Scientist: The target is a DUF2573 family protein from Bacillaceae, possibly just one domain of it: MDEFEQEFERFVQKYAELLTGDSSTEVLRKVKLFSLYSHISKTMPDLAKHWMADNPDAKLQIKQIFDELQTLNREHKQKDQS

The starting binder is this nanobody: EVQLVESGGGLVQPGGSLRLSCAASGYSISNFIMGWYRQAPGKGREFVAAINSAGSTKYADSVKGRFTISRDNSKNTVYLQMNSLRAEDTAVYYCAAVEDYIDGTLYWGQGTQVTVSS

The predicted pose of the binder on its target:
Amino acid sequence: MDEFEQEFERFVQKYAELLTGDSSTEVLRKVKLFSLYSHISKTMPDLAKHWMADNPDAKLQIKQIFDELQTLNREHKQKDQS
Amino acid sequence: EVQLVESGGGLVQPGGSLRLSCAASGYSISNFIMGWYRQAPGKGREFVAAINSAGSTKYADSVKGRFTISRDNSKNTVYLQMNSLRAEDTAVYYCAAVEDYIDGTLYWGQGTQVTVSS
């Protein structure tokens, strides 16, 4: 990974930490997956539908990741407000 | 609202078998994607297996060939047959459900403990 890609990776790590309050590599991976899926499903919805039809676990796993990240974000915001 | 209740967990020796059940109420599961997740102590919840409304299945690599997910829509129930159990399969197992054809809520059961120990 070159220097620019390392700088961008640190940028994405900071985004995930500010969003969730969690700096773990597991949460970072989930943030990346959800962010990319969200963009694809918005810009190319037929591709997303085709992928879900070919992969019987896809909707379940994407929904699990979204709900987990939403919970972390909500809890993080509540801590910052108190 | 869908309610999910898991059963069939317990203590088993390595190499043993268990069959988990997930009984659903409130809605018919016929149009749901059903799945199993597990959570070991100190770890996040991990995907185990899924079965969609058409009966197509997917498994985590760690359980392929050992676990089988199935559904019986007439009993509103999903099963996980677990064979060749290993110590690393020790976890709380959760049933999960989401509607297959519409944007819906993800539902969770309360979990059932599986312990694989000699």

How does it sit?

Colleague: Against a mostly helical stretch of the target. With each chain numbered sequentially, the binder's CDR2 covers the target's loop residue Pro56 and neighbouring Asp57. CDR3 runs along the target's Lys59, Leu60, Lys63 and Gln64, while framework residues Tyr37, Phe47 and Trp108 add packing. All the structures and binding outcomes here are computed, not measured.

Scientist: Could you help me understand how N52M with A97L affects recognition of the target?

Colleague: Predicted recognition suffers badly. The binder's Asn52 originally rests on the target's Pro56, and Ala97 grazes Leu60. With both enlarged, no reliable pose emerges. Crowding is plausible, but either substitution could be responsible.

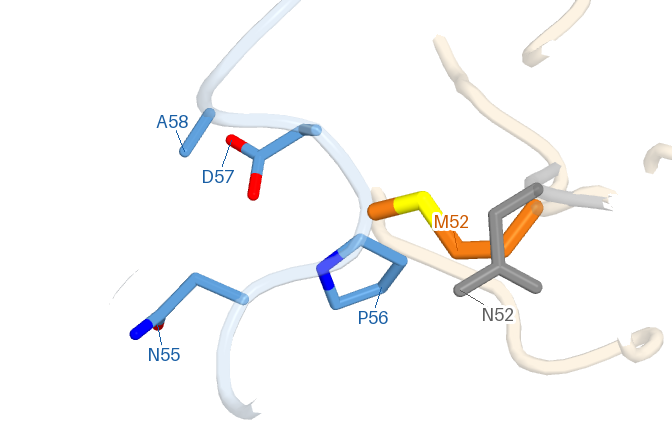
N52M laid onto the earlier pose near the target's Pro56 and Asp57, with the old side chain gray, the new one orange and target residues blue. In every panel, a dashed line is a polar contact in that particular model; the description keeps to bonds found in a majority of the models.

Scientist: Assume G35V is introduced. Is binding predicted to drop?

Colleague: Yes, steeply. Gly35 in CDR1 only brushes the target's Leu60, yet valine there leaves no convincing complex. Glycine has no side chain, so it may be leaving room that the interface needs.

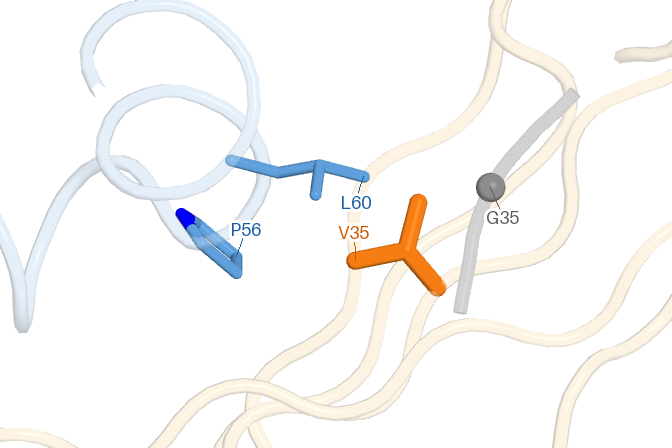
G35V with the target's Pro56 and Leu60.

Scientist: Does S56I with D103R weaken binding?

Colleague: Yes, greatly, in the prediction. The binder's Ser56 packs against the target's Pro56 and Asp103 forms a salt bridge with Lys63, whereas the candidate has no dependable pose. Arginine would turn that attraction into repulsion, though isoleucine may also contribute.

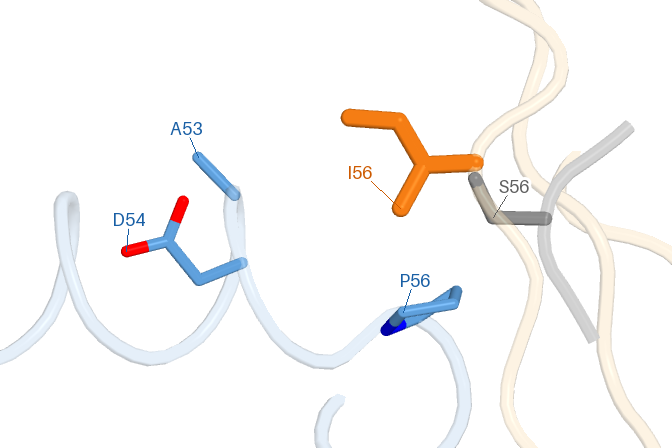
S56I with the target's Ala53, Asp54 and Pro56.

Scientist: If G35E and A97I go into the binder, is the complex more or less stable?

Colleague: Much less stable, as modelled. Both original residues lightly touch the target's Leu60, and their replacements yield no settled arrangement. Extra bulk and a charge beside a leucine could both be costly.

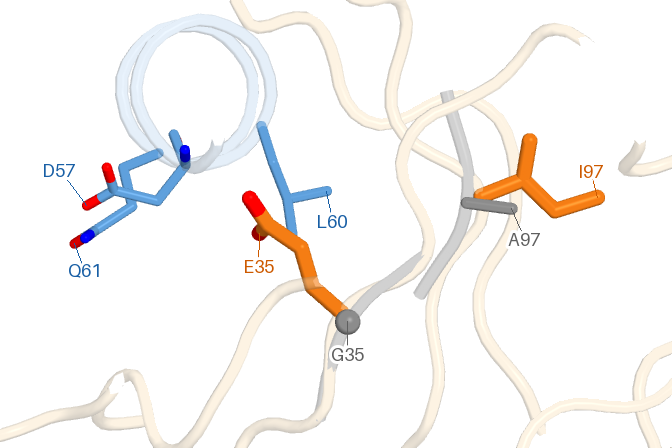
G35E and A97I laid onto the earlier pose near the target's Asp57, Leu60 and Gln61.

Scientist: Is the candidate with K58N and D103R worse at binding than the working design?

Colleague: Yes, it's predicted to be far worse, with no trustworthy pose. The substitutions remove the binder's Lys58 from beside the target's Asp57, and its Asp103 from beside Lys63. Two failures now share D103R, which makes it suspect without isolating it.

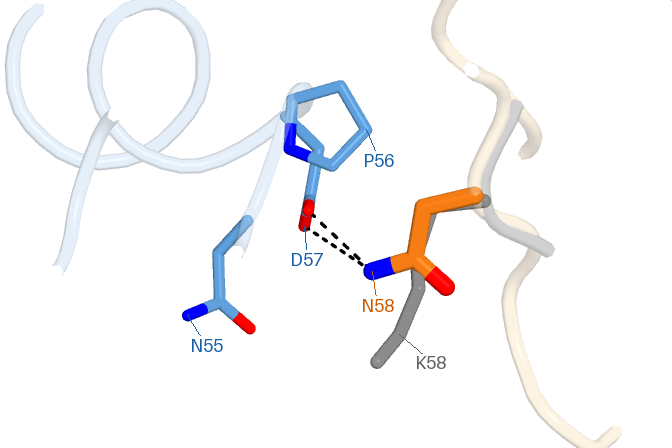
K58N with the target's Asn55, Pro56 and Asp57.

Scientist: What do G35D and V98L together do to recognition?

Colleague: It suffers severely in the prediction. Val98 in CDR3 normally packs against the target's Lys59 and Leu60, but this candidate's placement is uncertain. Filling the space at Gly35 might be enough to explain that, so leucine can't be judged separately.

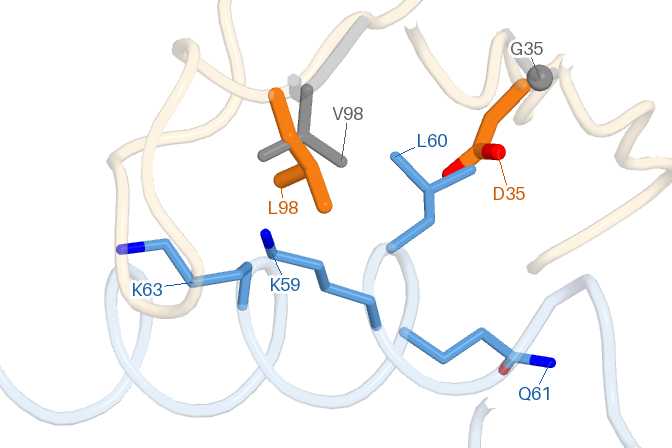
V98L and G35D laid onto the earlier pose near the target's Lys59, Leu60 and Lys63.

Scientist: Suppose we have N52V and D100Q. Is binding predicted to drop?

Colleague: No, it should stay about level. Val52 keeps the contact with the target's Pro56 and adds Asp57, while Gln100 swaps a glancing touch of Lys59 for packing on Pro56. The binder's Ile33 reaches Leu60, but Phe47 and Ala50 lose Asp57, and Ser56 loses Pro56. Gains and losses seem to cancel, and the starting sequence remains the working design.

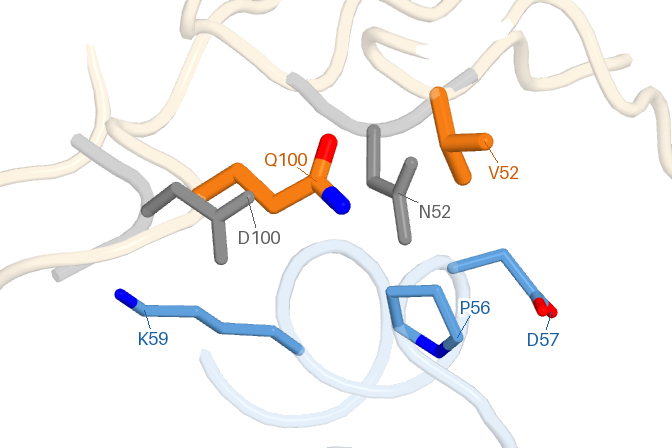
N52V and D100Q with the target's Pro56, Asp57 and Lys59.

Scientist: Do N52P and S56N weaken binding?

Colleague: Yes, they're predicted to. Pro52 likewise packs against the target's Pro56 and Asp57, but Asn56 has no lasting contact. Again the binder's Ile33 gains Leu60 while Phe47 and Ala50 lose Asp57. The difference from the previous candidate could be proline's rigidity or the missing Gln100 contact.

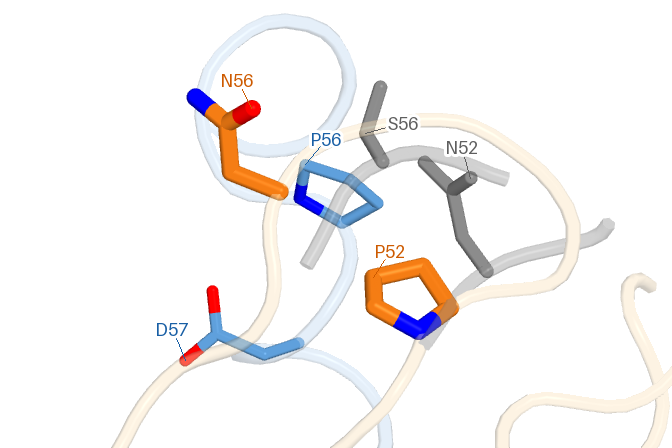
N52P and S56N with the target's Pro56 and Asp57.

Scientist: With I102E in the binder, would the complex be more or less stable?

Colleague: More stable, by prediction, so this becomes the working design. Both residues make a backbone hydrogen bond to the target's Lys59, so the contacts don't explain the gain. A negative charge may suit the surroundings of Lys59 and Lys63, although no new salt bridge appears.

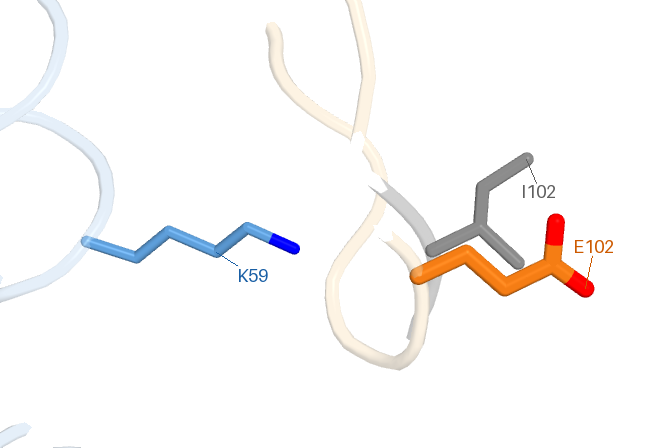
I102E with the target's Lys59.

Scientist: Does a candidate with V98E and L106K bind worse than that working design?

Colleague: Yes, far worse is the expectation. The binder's Val98 lies against the target's Lys59 and Leu60, and Leu106 against Lys63 and Gln64. Making both charged leaves no credible pose. These positions probably need hydrophobic packing, which the carbon stems of the target's lysines can offer.

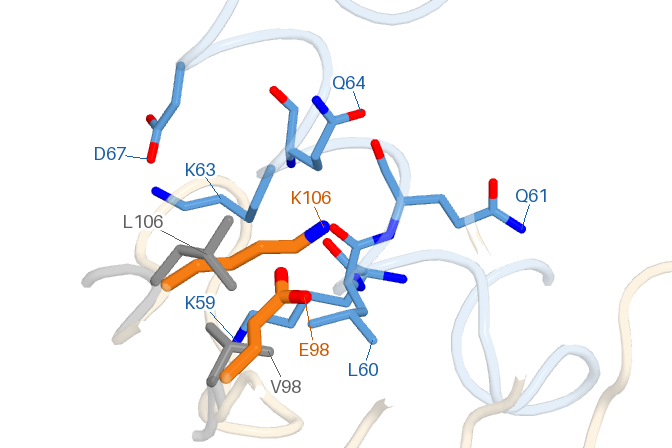
L106K and V98E laid onto the earlier pose near the target's Lys59, Leu60, Lys63 and Gln64.

Scientist: I wonder how G104L affects recognition.

Colleague: Computed recognition suffers greatly. Leu104 keeps glycine's backbone hydrogen bond to the target's Lys63 and adds packing on Lys59, and the binder's Asp100 gains a backbone hydrogen bond to Lys59. Those contacts don't account for the decline; leucine may simply fit this part of CDR3 poorly.

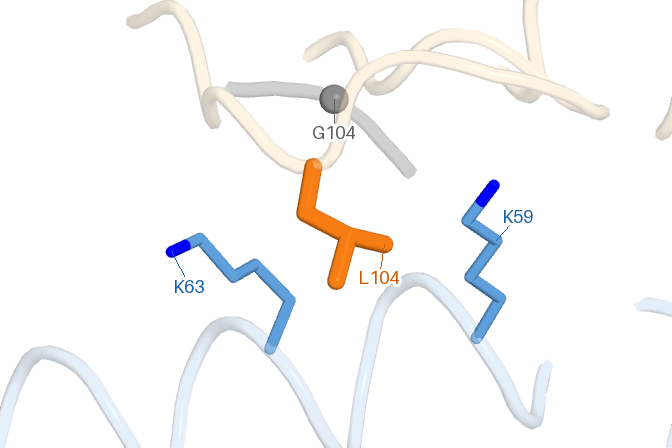
G104L with the target's Lys59 and Lys63.

Scientist: Assume S56G instead. Is binding predicted to fall?

Colleague: No, it's predicted to hold roughly steady. Glycine hardly reaches the target's Pro56, where serine packs, while the binder's Ile33 picks up Leu60. The serine side chain seems dispensable, but the working design keeps it.

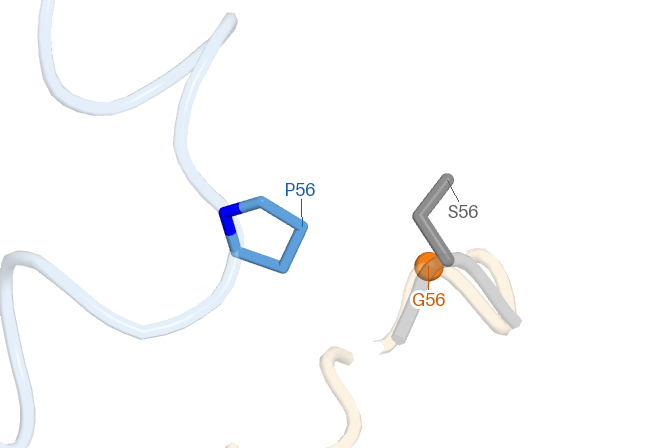
S56G with the target's Pro56.

Scientist: Does V98I with E99D weaken binding?

Colleague: No, the pair strengthens predicted binding and joins I102E in the working design. Ile98 retains the target's Lys59 and Leu60 and extends to Lys63. Asp99 preserves the backbone hydrogen bond to Lys59, and the binder's Ile33 gains Leu60. Isoleucine's extra carbon may improve the fit, though the shorter acid could matter too.

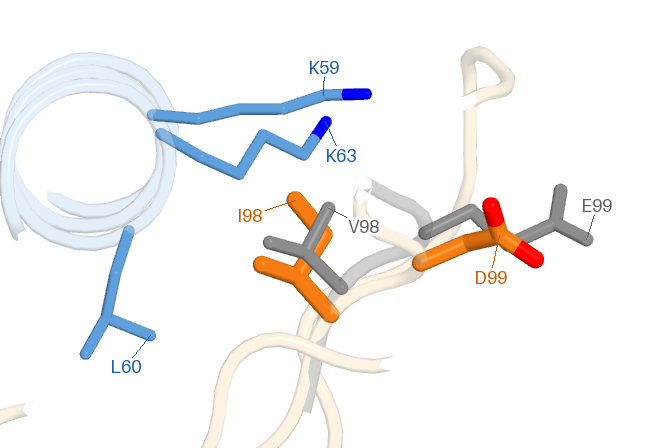
V98I and E99D with the target's Lys59, Leu60 and Lys63.

Scientist: If G35W and Y101I go in, is the complex more or less stable?

Colleague: It's predicted to be far less stable. The binder's Gly35 and Tyr101 only skim the target's Leu60 and Lys59 respectively, yet the candidate finds no clear pose. Tryptophan is the likelier culprit, since even valine is poorly tolerated at 35.

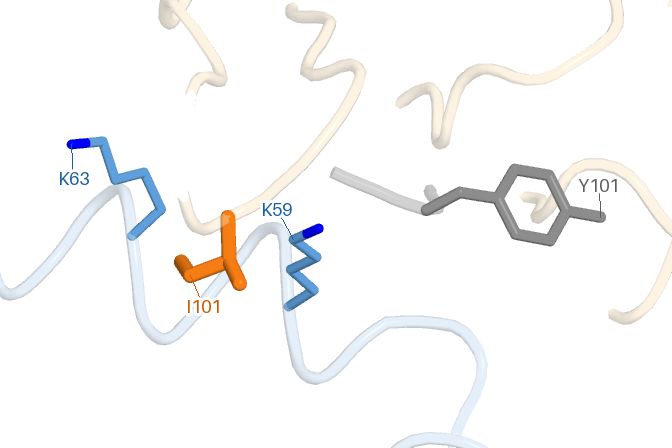
Y101I laid onto the earlier pose near the target's Lys59 and Lys63.

Scientist: Is the K58Y and I98F candidate a worse binder than the working design?

Colleague: Yes, much worse in the model, and its pose is unreliable. The binder's Lys58 lies against the target's Asp57, and Ile98 nestles among Lys59, Leu60 and Lys63. The aromatic rings might overfill those sites, and tyrosine also removes a positive charge near an acid.

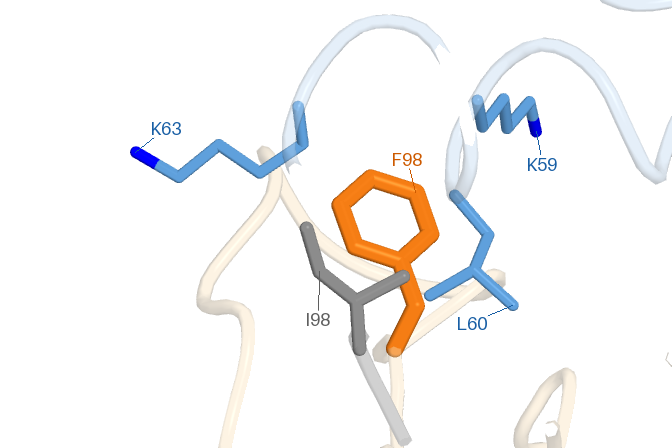
I98F with the target's Lys59, Leu60 and Lys63.

Scientist: Can you help me understand the effect of Y101K with G104W on recognition?

Colleague: Predicted recognition improves, and both enter the working design. Gly104 by now only grazes the target's Lys63, whereas Trp104 packs against Met52, Lys59, Ile62 and Lys63. Lys101 replaces tyrosine's faint touch with a backbone hydrogen bond to Lys59. The binder's Asp103 gains such a bond too, while Glu102 loses its own and Ile33 loses Leu60. Tryptophan's broad ring may succeed by reaching hydrophobic residues that leucine misses, but the credit belongs to the pair.

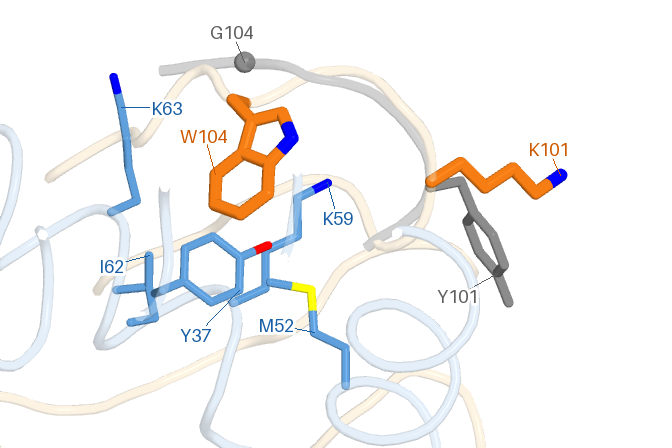
G104W and Y101K with the target's Tyr37, Met52, Lys59, Ile62 and Lys63.

Scientist: Say I33V and W104G are introduced. Is binding predicted to drop?

Colleague: Yes, it is. Val33 gives up isoleucine's packing on the target's Lys59 and merely brushes Pro56 and Leu60. Gly104 keeps only a trace of contact with Lys63. The backbone bonds from the binder's Lys101 and Asp103 disappear, and Glu102's returns. That suggests tryptophan helps arrange the loop, although I33V clouds the comparison.

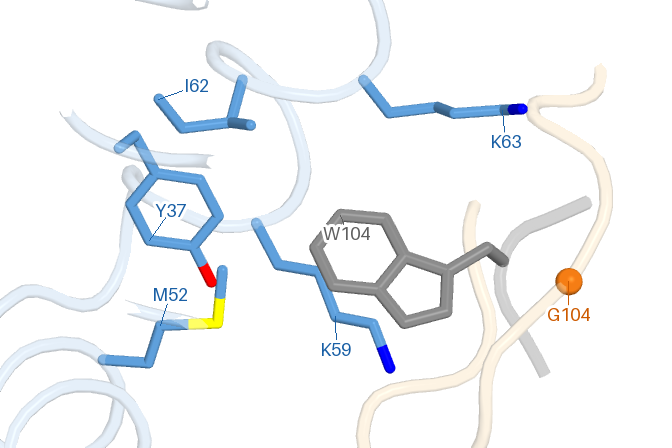
W104G with the target's Tyr37, Met52, Lys59, Ile62 and Lys63.

Scientist: Do G35T and D99E weaken binding?

Colleague: Yes, sharply, according to the prediction. Thr35 packs on the target's Leu60, which glycine hardly reaches, and Glu99 keeps the backbone bond to Lys59. The binder's Tyr37 gains a hydrogen bond to Gln64, Asn52 gains one to the Ala53 backbone, and Ala50 meets Pro56. However, Phe47 loses the target's Gln61, Ser56 loses Pro56, and Leu106 loses Gln64. Threonine may be pushing the interface out of position, though it isn't changed alone.

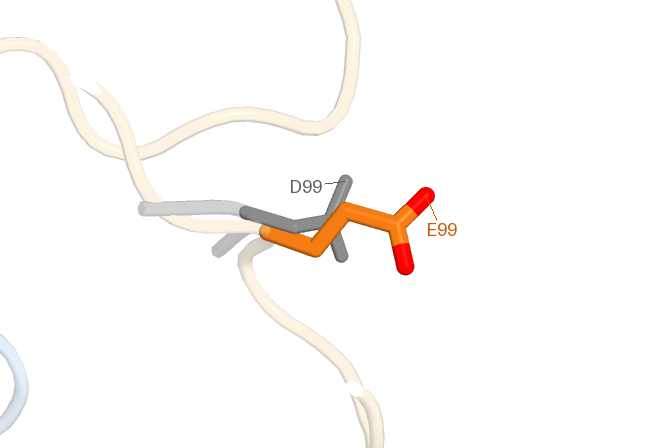
D99E, with no target residue close enough to be drawn.

Scientist: Would T57P make the complex more or less stable?

Colleague: About equally stable, as computed, so it isn't carried forward. Threonine and proline both make only marginal contact with the target's Pro56, which suggests this CDR2 position contributes little.

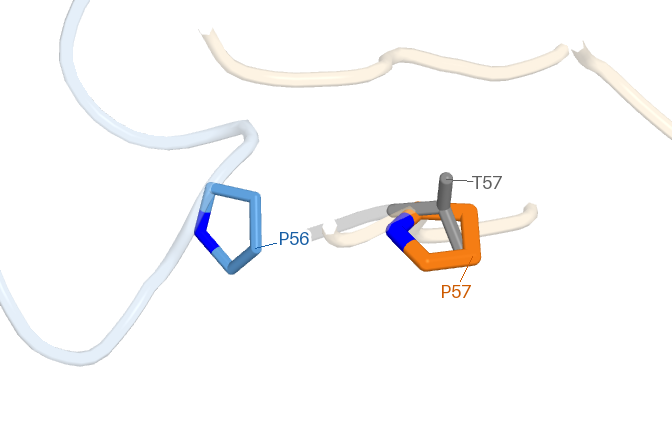
T57P with the target's Pro56.

Scientist: Which design comes out best overall?

Colleague: The one carrying V98I, E99D, Y101K, I102E and G104W, all in CDR3. It's predicted to bind far better than the start, with a confidently modelled interface. Its sequence is: EVQLVESGGGLVQPGGSLRLSCAASGYSISNFIMGWYRQAPGKGREFVAAINSAGSTKYADSVKGRFTISRDNSKNTVYLQMNSLRAEDTAVYYCAAIDDKEDWTLYWGQGTQVTVSS

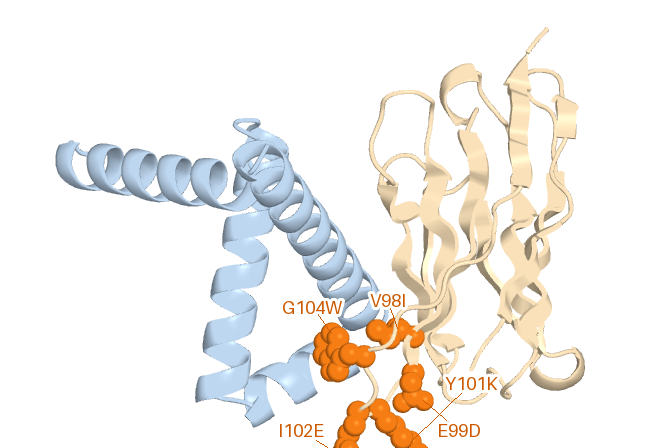
The whole final complex, with the target pale blue, the binder pale orange and side chains that differ from the start as orange spheres.

Scientist: So what does this target want from a binder?

Colleague: The predictions favor hydrophobic packing around the target's Lys59, Leu60 and Lys63. In the binder, that means isoleucine at 33 and 98, leucine at 106, and tryptophan at 104 reaching Met52 and Ile62. Binder positions 99, 101 and 103 hold the target's Lys59 through backbone hydrogen bonds, and glutamate is preferred over isoleucine at 102. The framework's Tyr37, Phe47 and Trp108 supply aromatic packing, while CDR2 covers the target's Pro56 and Asp57, with some latitude at binder positions 52, 56 and 57.

They also favor keeping the binder's Gly35, since every candidate replacing it fares far worse, and avoiding leucine at 104. On evidence from paired substitutions only, they argue against bulk at 97, phenylalanine at 98, charges at 98 and 106, arginine at 103 and losing Lys58. Extra contacts alone don't guarantee better predicted binding; the side chain's shape appears to matter as well.